Side-chain swaps in a minibinder against a CoA-binding domain

A phenylalanine in the loop at the tail of the chain is the most distinctive residue at this site on the target, a CoA-binding domain-containing protein from Bacillota. The binder is an 86-residue minibinder, and each variant is compared with the baseline, the best design up to that point. All structures and outcomes here are computed predictions, with no experimental measurement behind them.

Target sequence: MKSKKMLDLQKWAVVGATQKKDKFGYKMFKSLLDNGNIVYPVTPKYDEIDGIKAYKSIKDIPDRIDVVGFIVNPEAGLKLIQDVIDLGIQNIWMQPGTRDPRIIDIAMDNDINIVFSCVMVELDNMDKGFL

Starting binder sequence: NSKYDYDTDLVRRIRRRLDDSRDEVRRRGPKRIIEQGDELFDYILEKLSLDRSQDDVNTVLKQAEYATDWAKEVLDGDWGEDYNEN

Computed backbone of the complex, before any changes:
């Protein structure tokens, strides 16, 4: 799966989202939202981010999810990939620093599409016509 | 917009900050973080070396700022902090 094709998918869960605007979890959430994606922030700490309802787990989201964005450490990511599988979600996006061979092996064994990239970089490149 | 209009001192400062961030990640980070950081830093450093218009340079400088912030966050232990504490 190419990054541009995955970014066209409408409904994203951003796992590791935060209200702290200087943190990468907020920047990823905001970039996707500004791109026009439907974004479900996932965090145990907040009930909402920028007026958008936040969920404690992707299991709590009352909607189908096209892409789960990973912005958590790999130990949390190992738990998250099991939820992705259990929900039948087919696409994950792994931000820099979240990649781990154990998660990759599980995702590939379950035919999950993976992108390893930074959403902010990819979206900025698309806005300027970069490939 | 052309390369003649961009601030060469700004580009130099951002490149310095990016190099410093890369060095700090290499010094302090676990192997996994170093490798993934190098991928991000190498991508942005390559983009900064290309002959580009001022608008293109400003885009890459914004991306360099993201990489600098990423390095700080992962080394300070803040990566996913609000999610990782149940």
């Amino acid at each position: 799966m190419k990054s541009k094709k995955m970014l066209d998918l409408q409904k994203w869960a951003v796992v590791g989202a935060t209200q702290k605007k200087d943190k990468f979890g907020y920047k990823m959430f905001k970039s996707l939202l500004d791109n026009g994606n439907i974004v479900y922030p996932v965090t145990p700490k907040y009930d909402e981010i920028d007026g958008i309802k936040a969920y404690k787990s992707i299991k709590d989201i009352p909607d189908r999810i096209d892409v789960v964005g990973f912005i958590v450490n790999p130990e949390a990511g190992l738990k998250l990939i099991q939820d992705v599988i259990d929900l039948g979600i087919q696409n994950i996006w792994m931000q820099p620093g979240t990649r781990d061979p154990r998660i990759i092996d599980i995702a590939m064994d379950n035919d999950i599409n993976i992108v390893f990239s930074c959403v902010m970089v990819e979206l900025d490149n698309m806005d300027k016509g970069f490939l | 917009n052309s390369k003649y209009d961009y601030d060469t001192d700004l580009v130099r400062r951002i490149r310095r900050r990016l190099d410093d961030s890369r060095d700090e990640v290499r010094r302090r980070g676990p192997k996994r973080i170093i490798e993934q950081g190098d991928e991000l830093f190498d991508y942005i450093l390559e983009k900064l070396s290309l002959d580009r218009s001022q608008d293109d340079v400003n885009t890459v400088l914004k991306q360099a700022e993201y990489a600098t912030d990423w390095a700080k966050e992962v080394l300070d232990g803040d990566w996913g902090e609000d999610y990782n504490e149940n």

What does E73K, in the binder's third helix, do? The variant is predicted to bind more weakly, so the starting design remains the baseline. The swap reverses a charge, but neither design can be placed reliably on the target, leaving no contacts to explain the result.

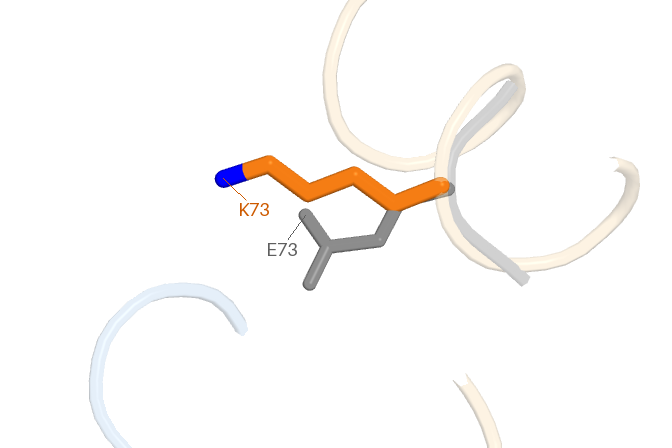
E73K with the old binder laid onto the new pose, the old side chain gray and the new one orange; target residues, blue in other close-ups, are too distant to appear. The close-ups each come from a single predicted structure, whose polar contacts are dashed; only those that persist from model to model count as bonds in the text.

How does the binder fare with L50Q in its second helix and W79F in a loop? Predicted affinity rises, and both swaps enter the baseline. The binder now takes a well-defined position, with its Phe79 against the target's Ile71, Val72, Gly97 and Thr98, while its Gln50 has no lasting partner. The smaller ring may fit this patch better than tryptophan, though neither swap is tested alone.

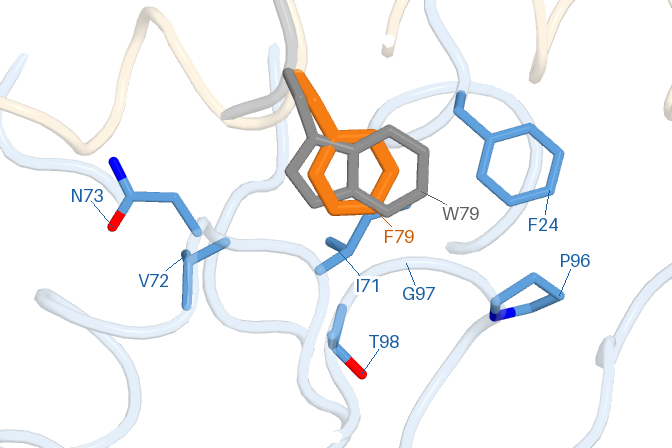
W79F among target residues including Phe24, Ile71, Val72, Gly97 and Thr98.

What follows from D51V, in the loop after the binder's second helix? This swap is predicted to boost binding and is carried forward. The aspartate has no persistent contact and the valine only grazes the target's Phe130, so contacts explain little. Removing the aspartate may matter more than adding the valine.

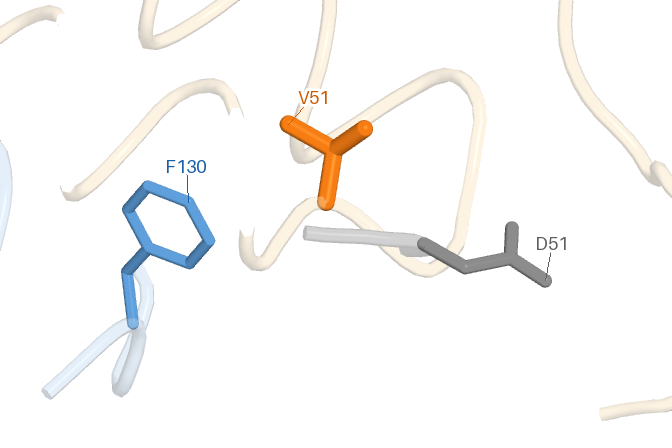
D51V beside target Phe130, with the old binder laid onto the new pose.

Does Q36E, in the second helix, make a difference? The variant ranks about level, and the baseline keeps Gln36. Both side chains hydrogen-bond to the backbone of the target's Gly97, Thr98 and Arg99. Glutamate adds a salt bridge to that arginine and packing on target Pro96, while binder Gln63 gains a hydrogen bond to target Asp124. The cost of stripping water from a charged group may offset these gains.

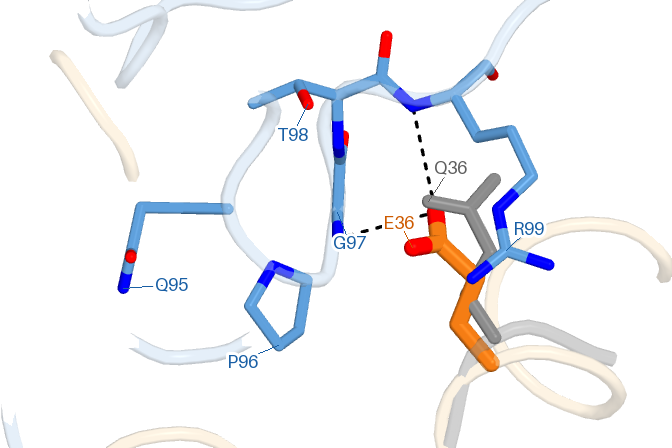
Q36E alongside the target stretch from Gln95 to Arg99.

What happens with W70H, in the third helix? Predicted affinity falls, and the binder keeps Trp70. Like tryptophan, histidine rests on the target's Phe24 and Pro96 and hydrogen-bonds to the proline's backbone, but its smaller, more polar ring probably covers them less well. Although some contacts form elsewhere, binder Asp69 loses its salt bridge to target Lys27, which may also contribute.

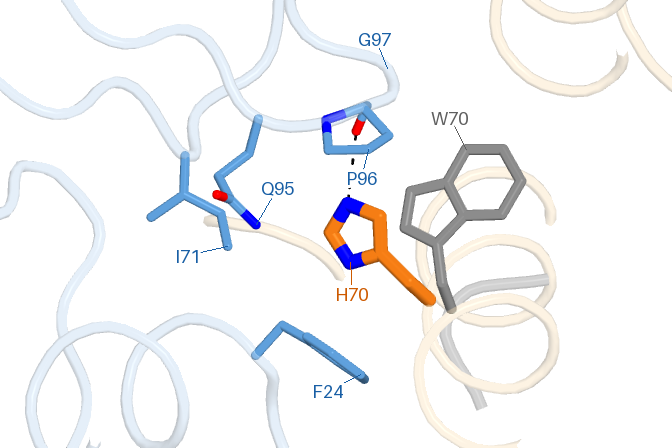
W70H near target residues including Phe24, Ile71 and Pro96.

Where does Q63R, also in the third helix, rank? It ranks far lower and is dropped. The binder's Gln63 lies against target Val121 and hydrogen-bonds to target Asn125, whereas with arginine the binder no longer has a dependable placement. A longer, charged side chain plausibly fails to fit the space that the neutral amide occupies.

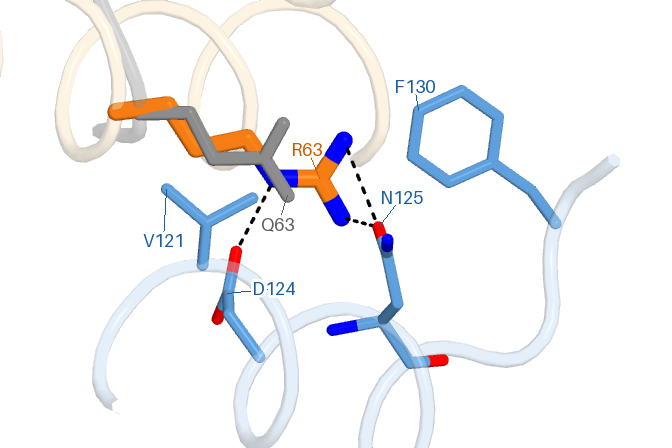
Q63R with target Val121, Asp124, Asn125 and Phe130.

What is the effect of E39W, in the second helix? Predicted binding is essentially unchanged, so the baseline stands. The binder's Glu39 forms a salt bridge with target Arg99, while tryptophan instead leans on the target's Pro96 and Ser117. New packing seems to make up for the lost charge pair.

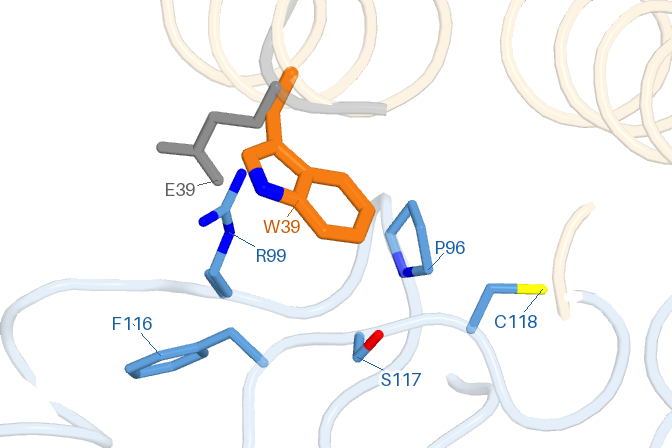
E39W near target residues including Pro96, Arg99 and Ser117.

How about K47S, farther along the same helix? The variant is predicted to bind much more tightly and becomes the baseline. Lysine lies against the target's Phe130 and Leu131, while serine keeps the phenylalanine contact and hydrogen-bonds to target Asn125. Its neighbors engage too: binder Ile44 meets target Val121, and binder Gln50 now touches target Phe130 and bonds to the backbone of target Leu131. A short polar residue apparently lets this end of the helix settle against the target's tail.

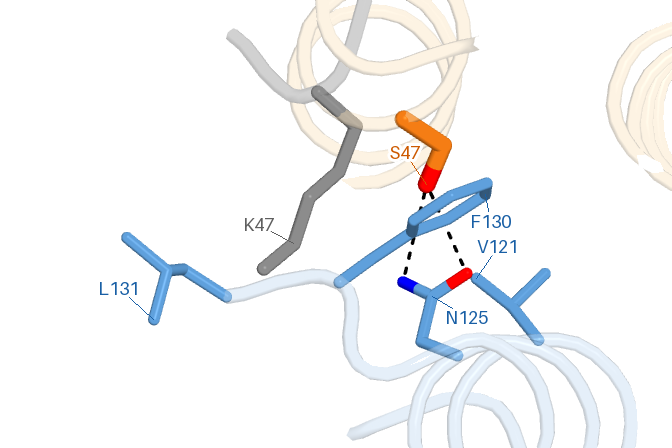
K47S with target Val121, Asn125, Phe130 and Leu131.

What does S47N do at that position? Predicted affinity holds steady, and serine stays. Asparagine makes the same hydrogen bond to target Asn125 and also touches target Phe130, suggesting that either compact polar residue can serve. A salt bridge between binder Asp56 and target Lys128 disappears at no evident cost.

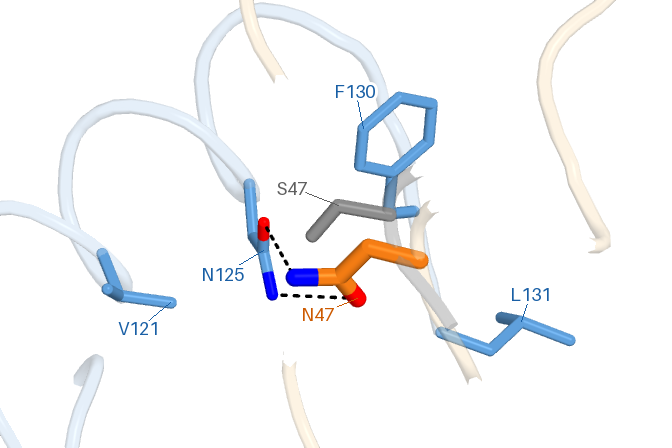
S47N with target Val121, Asn125, Phe130 and Leu131.

How does Q36N, which shortens the side chain by one carbon, compare? It is predicted to diminish binding and is not kept. The binder's Gln36 bonds to the backbone of target Gly97, Thr98 and Arg99, but asparagine bonds only to the glycine, and its packing moves from target Arg99 to Pro96. The amide is the same, so the likely shortfall is reach.

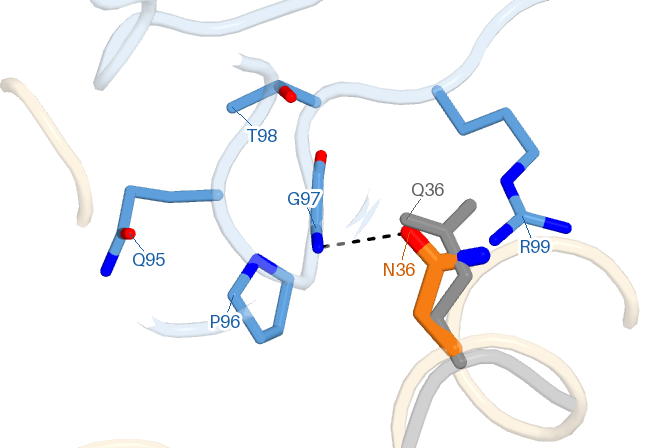
Q36N alongside target residues Gln95 to Arg99.

What does Q36E do now that the binder carries Ser47? Again the ranking hardly moves, and glutamine is retained. Glutamate preserves the backbone hydrogen bonds to the target's Gly97, Thr98 and Arg99, this time without a salt bridge. Set beside the asparagine result, this suggests that length matters more here than charge.

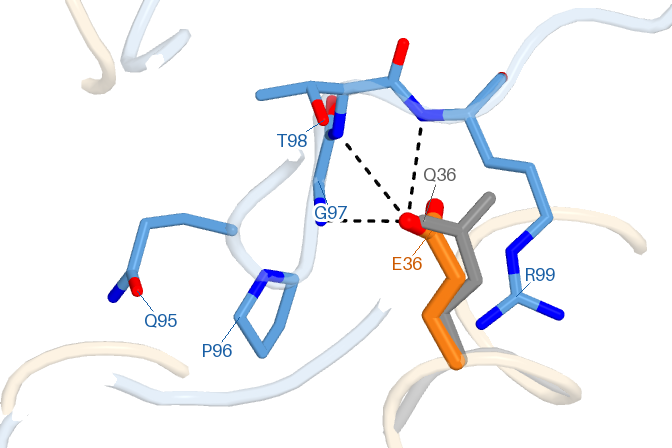
Q36E with target Gln95, Pro96, Gly97, Thr98 and Arg99.

What comes of V51R, in the loop between the second and third helices? The variant is predicted to bind about as tightly as the baseline, which keeps Val51. Arginine gives up valine's faint touch on target Phe130 and finds no regular partner, and binder Asp56 again parts from target Lys128. Since such different residues rank alike, the earlier gain here probably comes from losing aspartate.

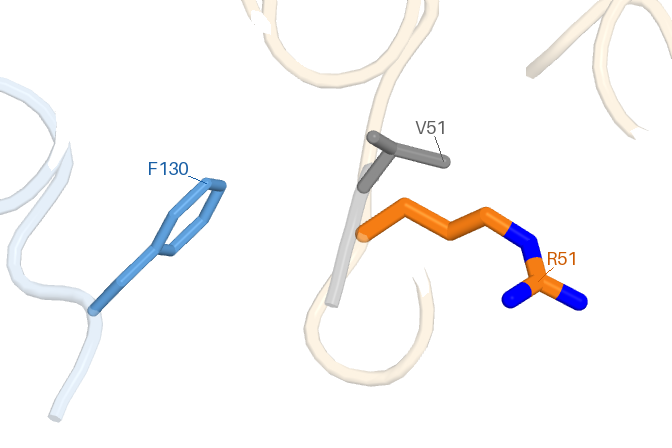
V51R beside target Phe130.

What if Q36E and S47N are combined? Predicted affinity stays about the same, and neither is adopted. The binder's Glu36 forms a salt bridge with target Arg99 and keeps backbone bonds to target Gly97 and Arg99, though not Thr98. The binder's Asn47 reproduces serine's contacts with target Asn125 and Phe130. Swaps that are neutral separately are also neutral together in this case.

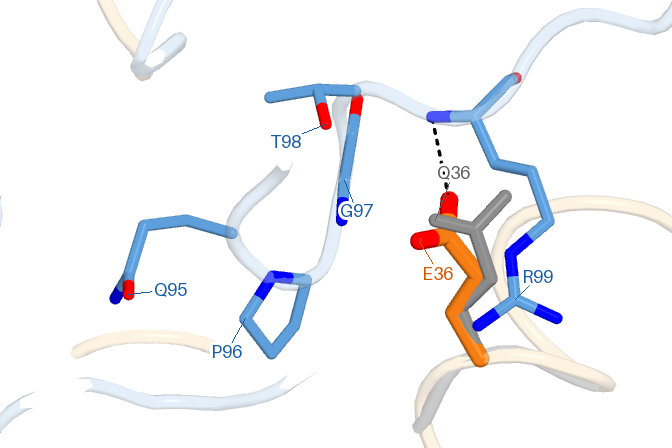
Q36E next to the target segment from Gln95 to Arg99.

How do Y43W in the second helix and E81S in the binder's terminal loop perform together? They rank about even with the baseline and are left out. Tryptophan keeps tyrosine's packing on target Val121 and Glu122 but loses the hydrogen bond to the latter. Serine gives up a salt bridge to target Lys20 and merely brushes target Lys45, while binder Glu73 comes off target Phe24. These lost contacts may be minor, or the swaps may offset each other.

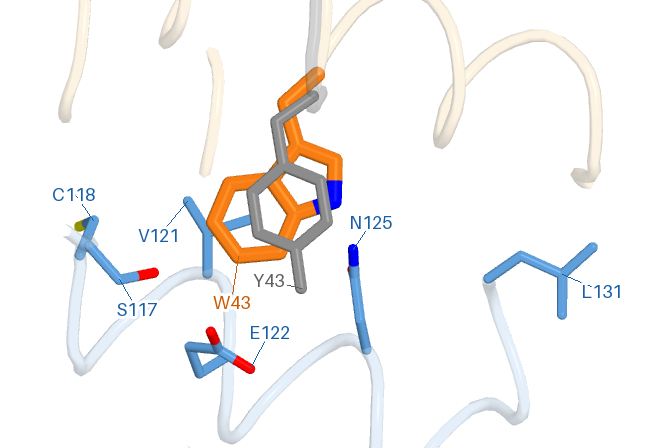
Y43W among target residues including Cys118, Val121 and Glu122.

And Y43L by itself? Predicted binding shows little change, so the binder keeps Tyr43. Leucine loses tyrosine's contacts with target Glu122 but still covers target Val121, and binder Leu40 picks up target Cys118. Tyrosine, tryptophan and leucine all offer that valine a nonpolar surface, which may be this position's main job.

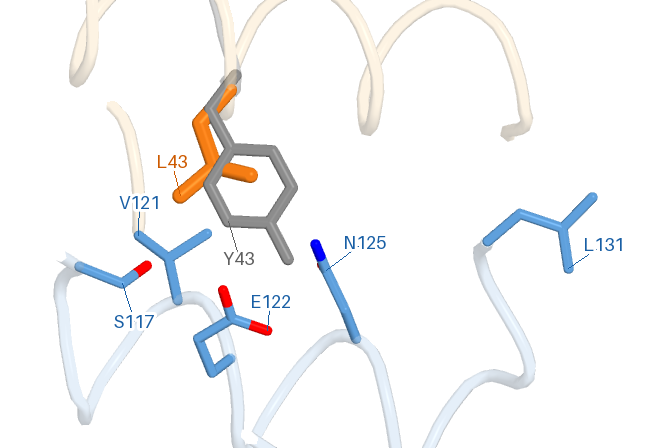
Y43L near target residues including Ser117, Val121 and Glu122.

What results from S47F? The variant is predicted to bind more weakly, and serine remains. Phenylalanine spreads across the target's Val121, Asn125, Phe130 and Leu131, and binder Glu46 also reaches that leucine, but the hydrogen bond to target Asn125 is gone. As with lysine, bulk appears to be a poor substitute for a short side chain that makes this bond.

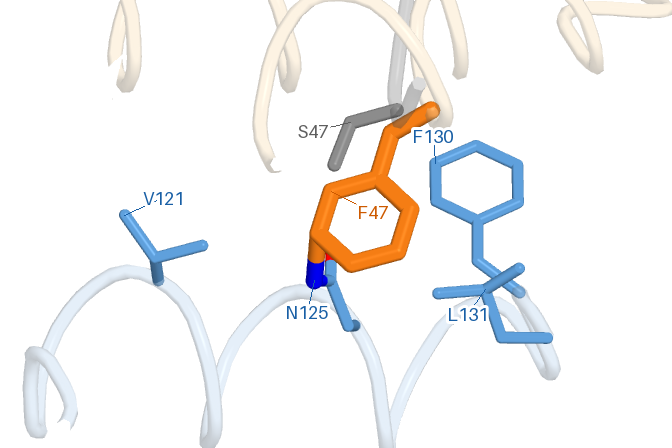
S47F with target Val121, Asn125, Phe130 and Leu131.

Where does Q36Y, paired with D82F in the terminal loop, leave the design? Predicted affinity falls sharply, and both swaps are discarded. Tyrosine still touches target Gly97 and Arg99 but makes none of glutamine's backbone bonds. The binder's Asp82 has salt bridges to target Lys20 and Lys45 and hydrogen bonds to target Thr18, Thr43 and Tyr46; phenylalanine leaves this polar cluster for target Phe24 and Ile71. The whole binder shifts, breaking the links from its Asp69 to target Lys27 and from its Trp70 to the backbone of target Pro96. Either swap, or both, could be responsible.

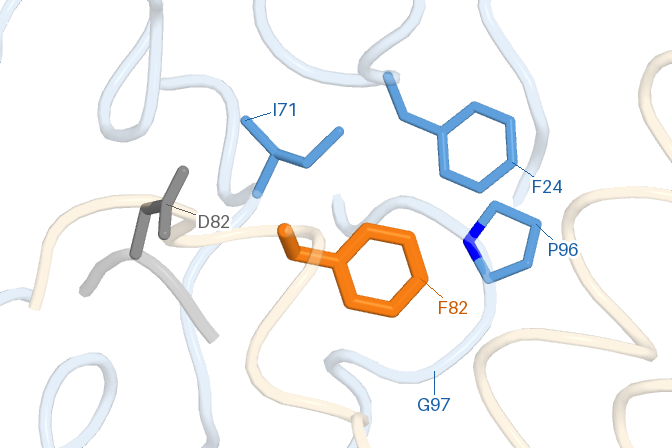
D82F with target Phe24, Ile71, Pro96 and Gly97, the old binder laid onto the new pose.

How does the binder respond to Y66A, in its third helix? Predicted affinity is about unchanged, and the baseline keeps Tyr66. Alanine still meets the target's Lys27 and Met120, while binder Gln63 gains a bond to target Asp124 and binder Phe79 touches target Gly97. The aromatic ring seems dispensable, perhaps because small adjustments elsewhere compensate.

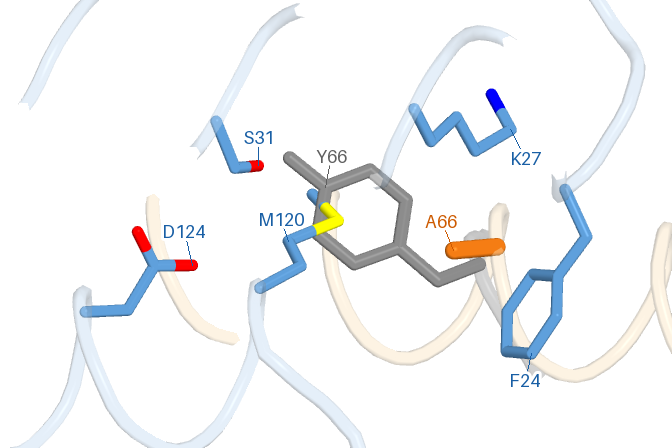
Y66A among target residues including Lys27, Met120 and Asp124.

What does Q50I, in the second helix, bring? It is predicted to diminish binding, so glutamine stays. Isoleucine keeps the contact with target Phe130, but its side chain cannot hydrogen-bond to the backbone of target Leu131. Binder Asp56 also loses target Lys128, yet that happens in neutral variants too, making the missing hydrogen bond the likelier cause.

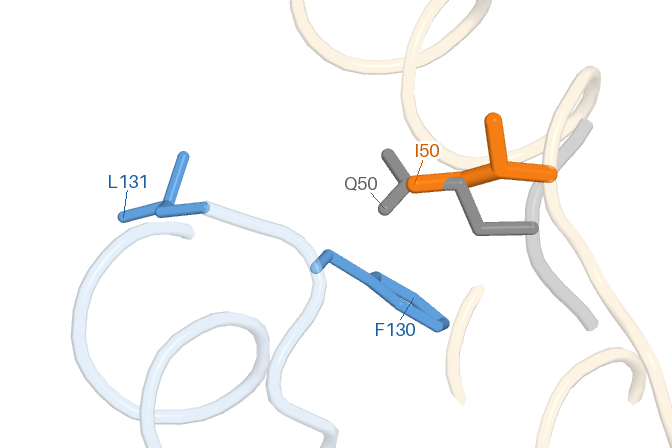
Q50I beside target Phe130 and Leu131.

The best design overall carries K47S, L50Q, D51V and W79F. It is predicted to bind far more tightly than the start, and its interface is modelled with confidence.

Final binder sequence: NSKYDYDTDLVRRIRRRLDDSRDEVRRRGPKRIIEQGDELFDYILESLSQVRSQDDVNTVLKQAEYATDWAKEVLDGDFGEDYNEN

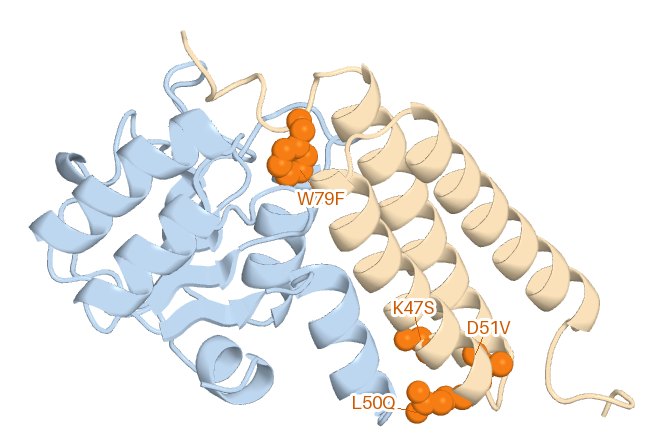
The whole final complex, with the target pale blue, the binder pale orange and side chains that differ from the start as orange spheres.

Against this target, the predictions favor polar side chains of well-matched length. Binder position 36 suits glutamine or glutamate, long enough to span the target backbone from Gly97 to Arg99. Position 47 suits serine or asparagine, bonded to target Asn125. Glutamine is preferred at 63, for that same partner, and at 50, for the backbone of target Leu131. The binder's Trp70 and Phe79 supply aromatic packing around target Phe24, Ile71 and Pro96, and its Asp82 pairs with target Lys20 and Lys45, though the evidence at 79 and 82 comes only from paired swaps.

Binder positions 39, 43 and 66 look tolerant, with every residue tried at 43 still covering target Val121. The predictions disfavor lysine or phenylalanine at 47, a shorter amide at 36, isoleucine at 50, aspartate at 51 and histidine at 70, and they weigh heavily against arginine at 63 or aromatic rings at 36 and 82 together.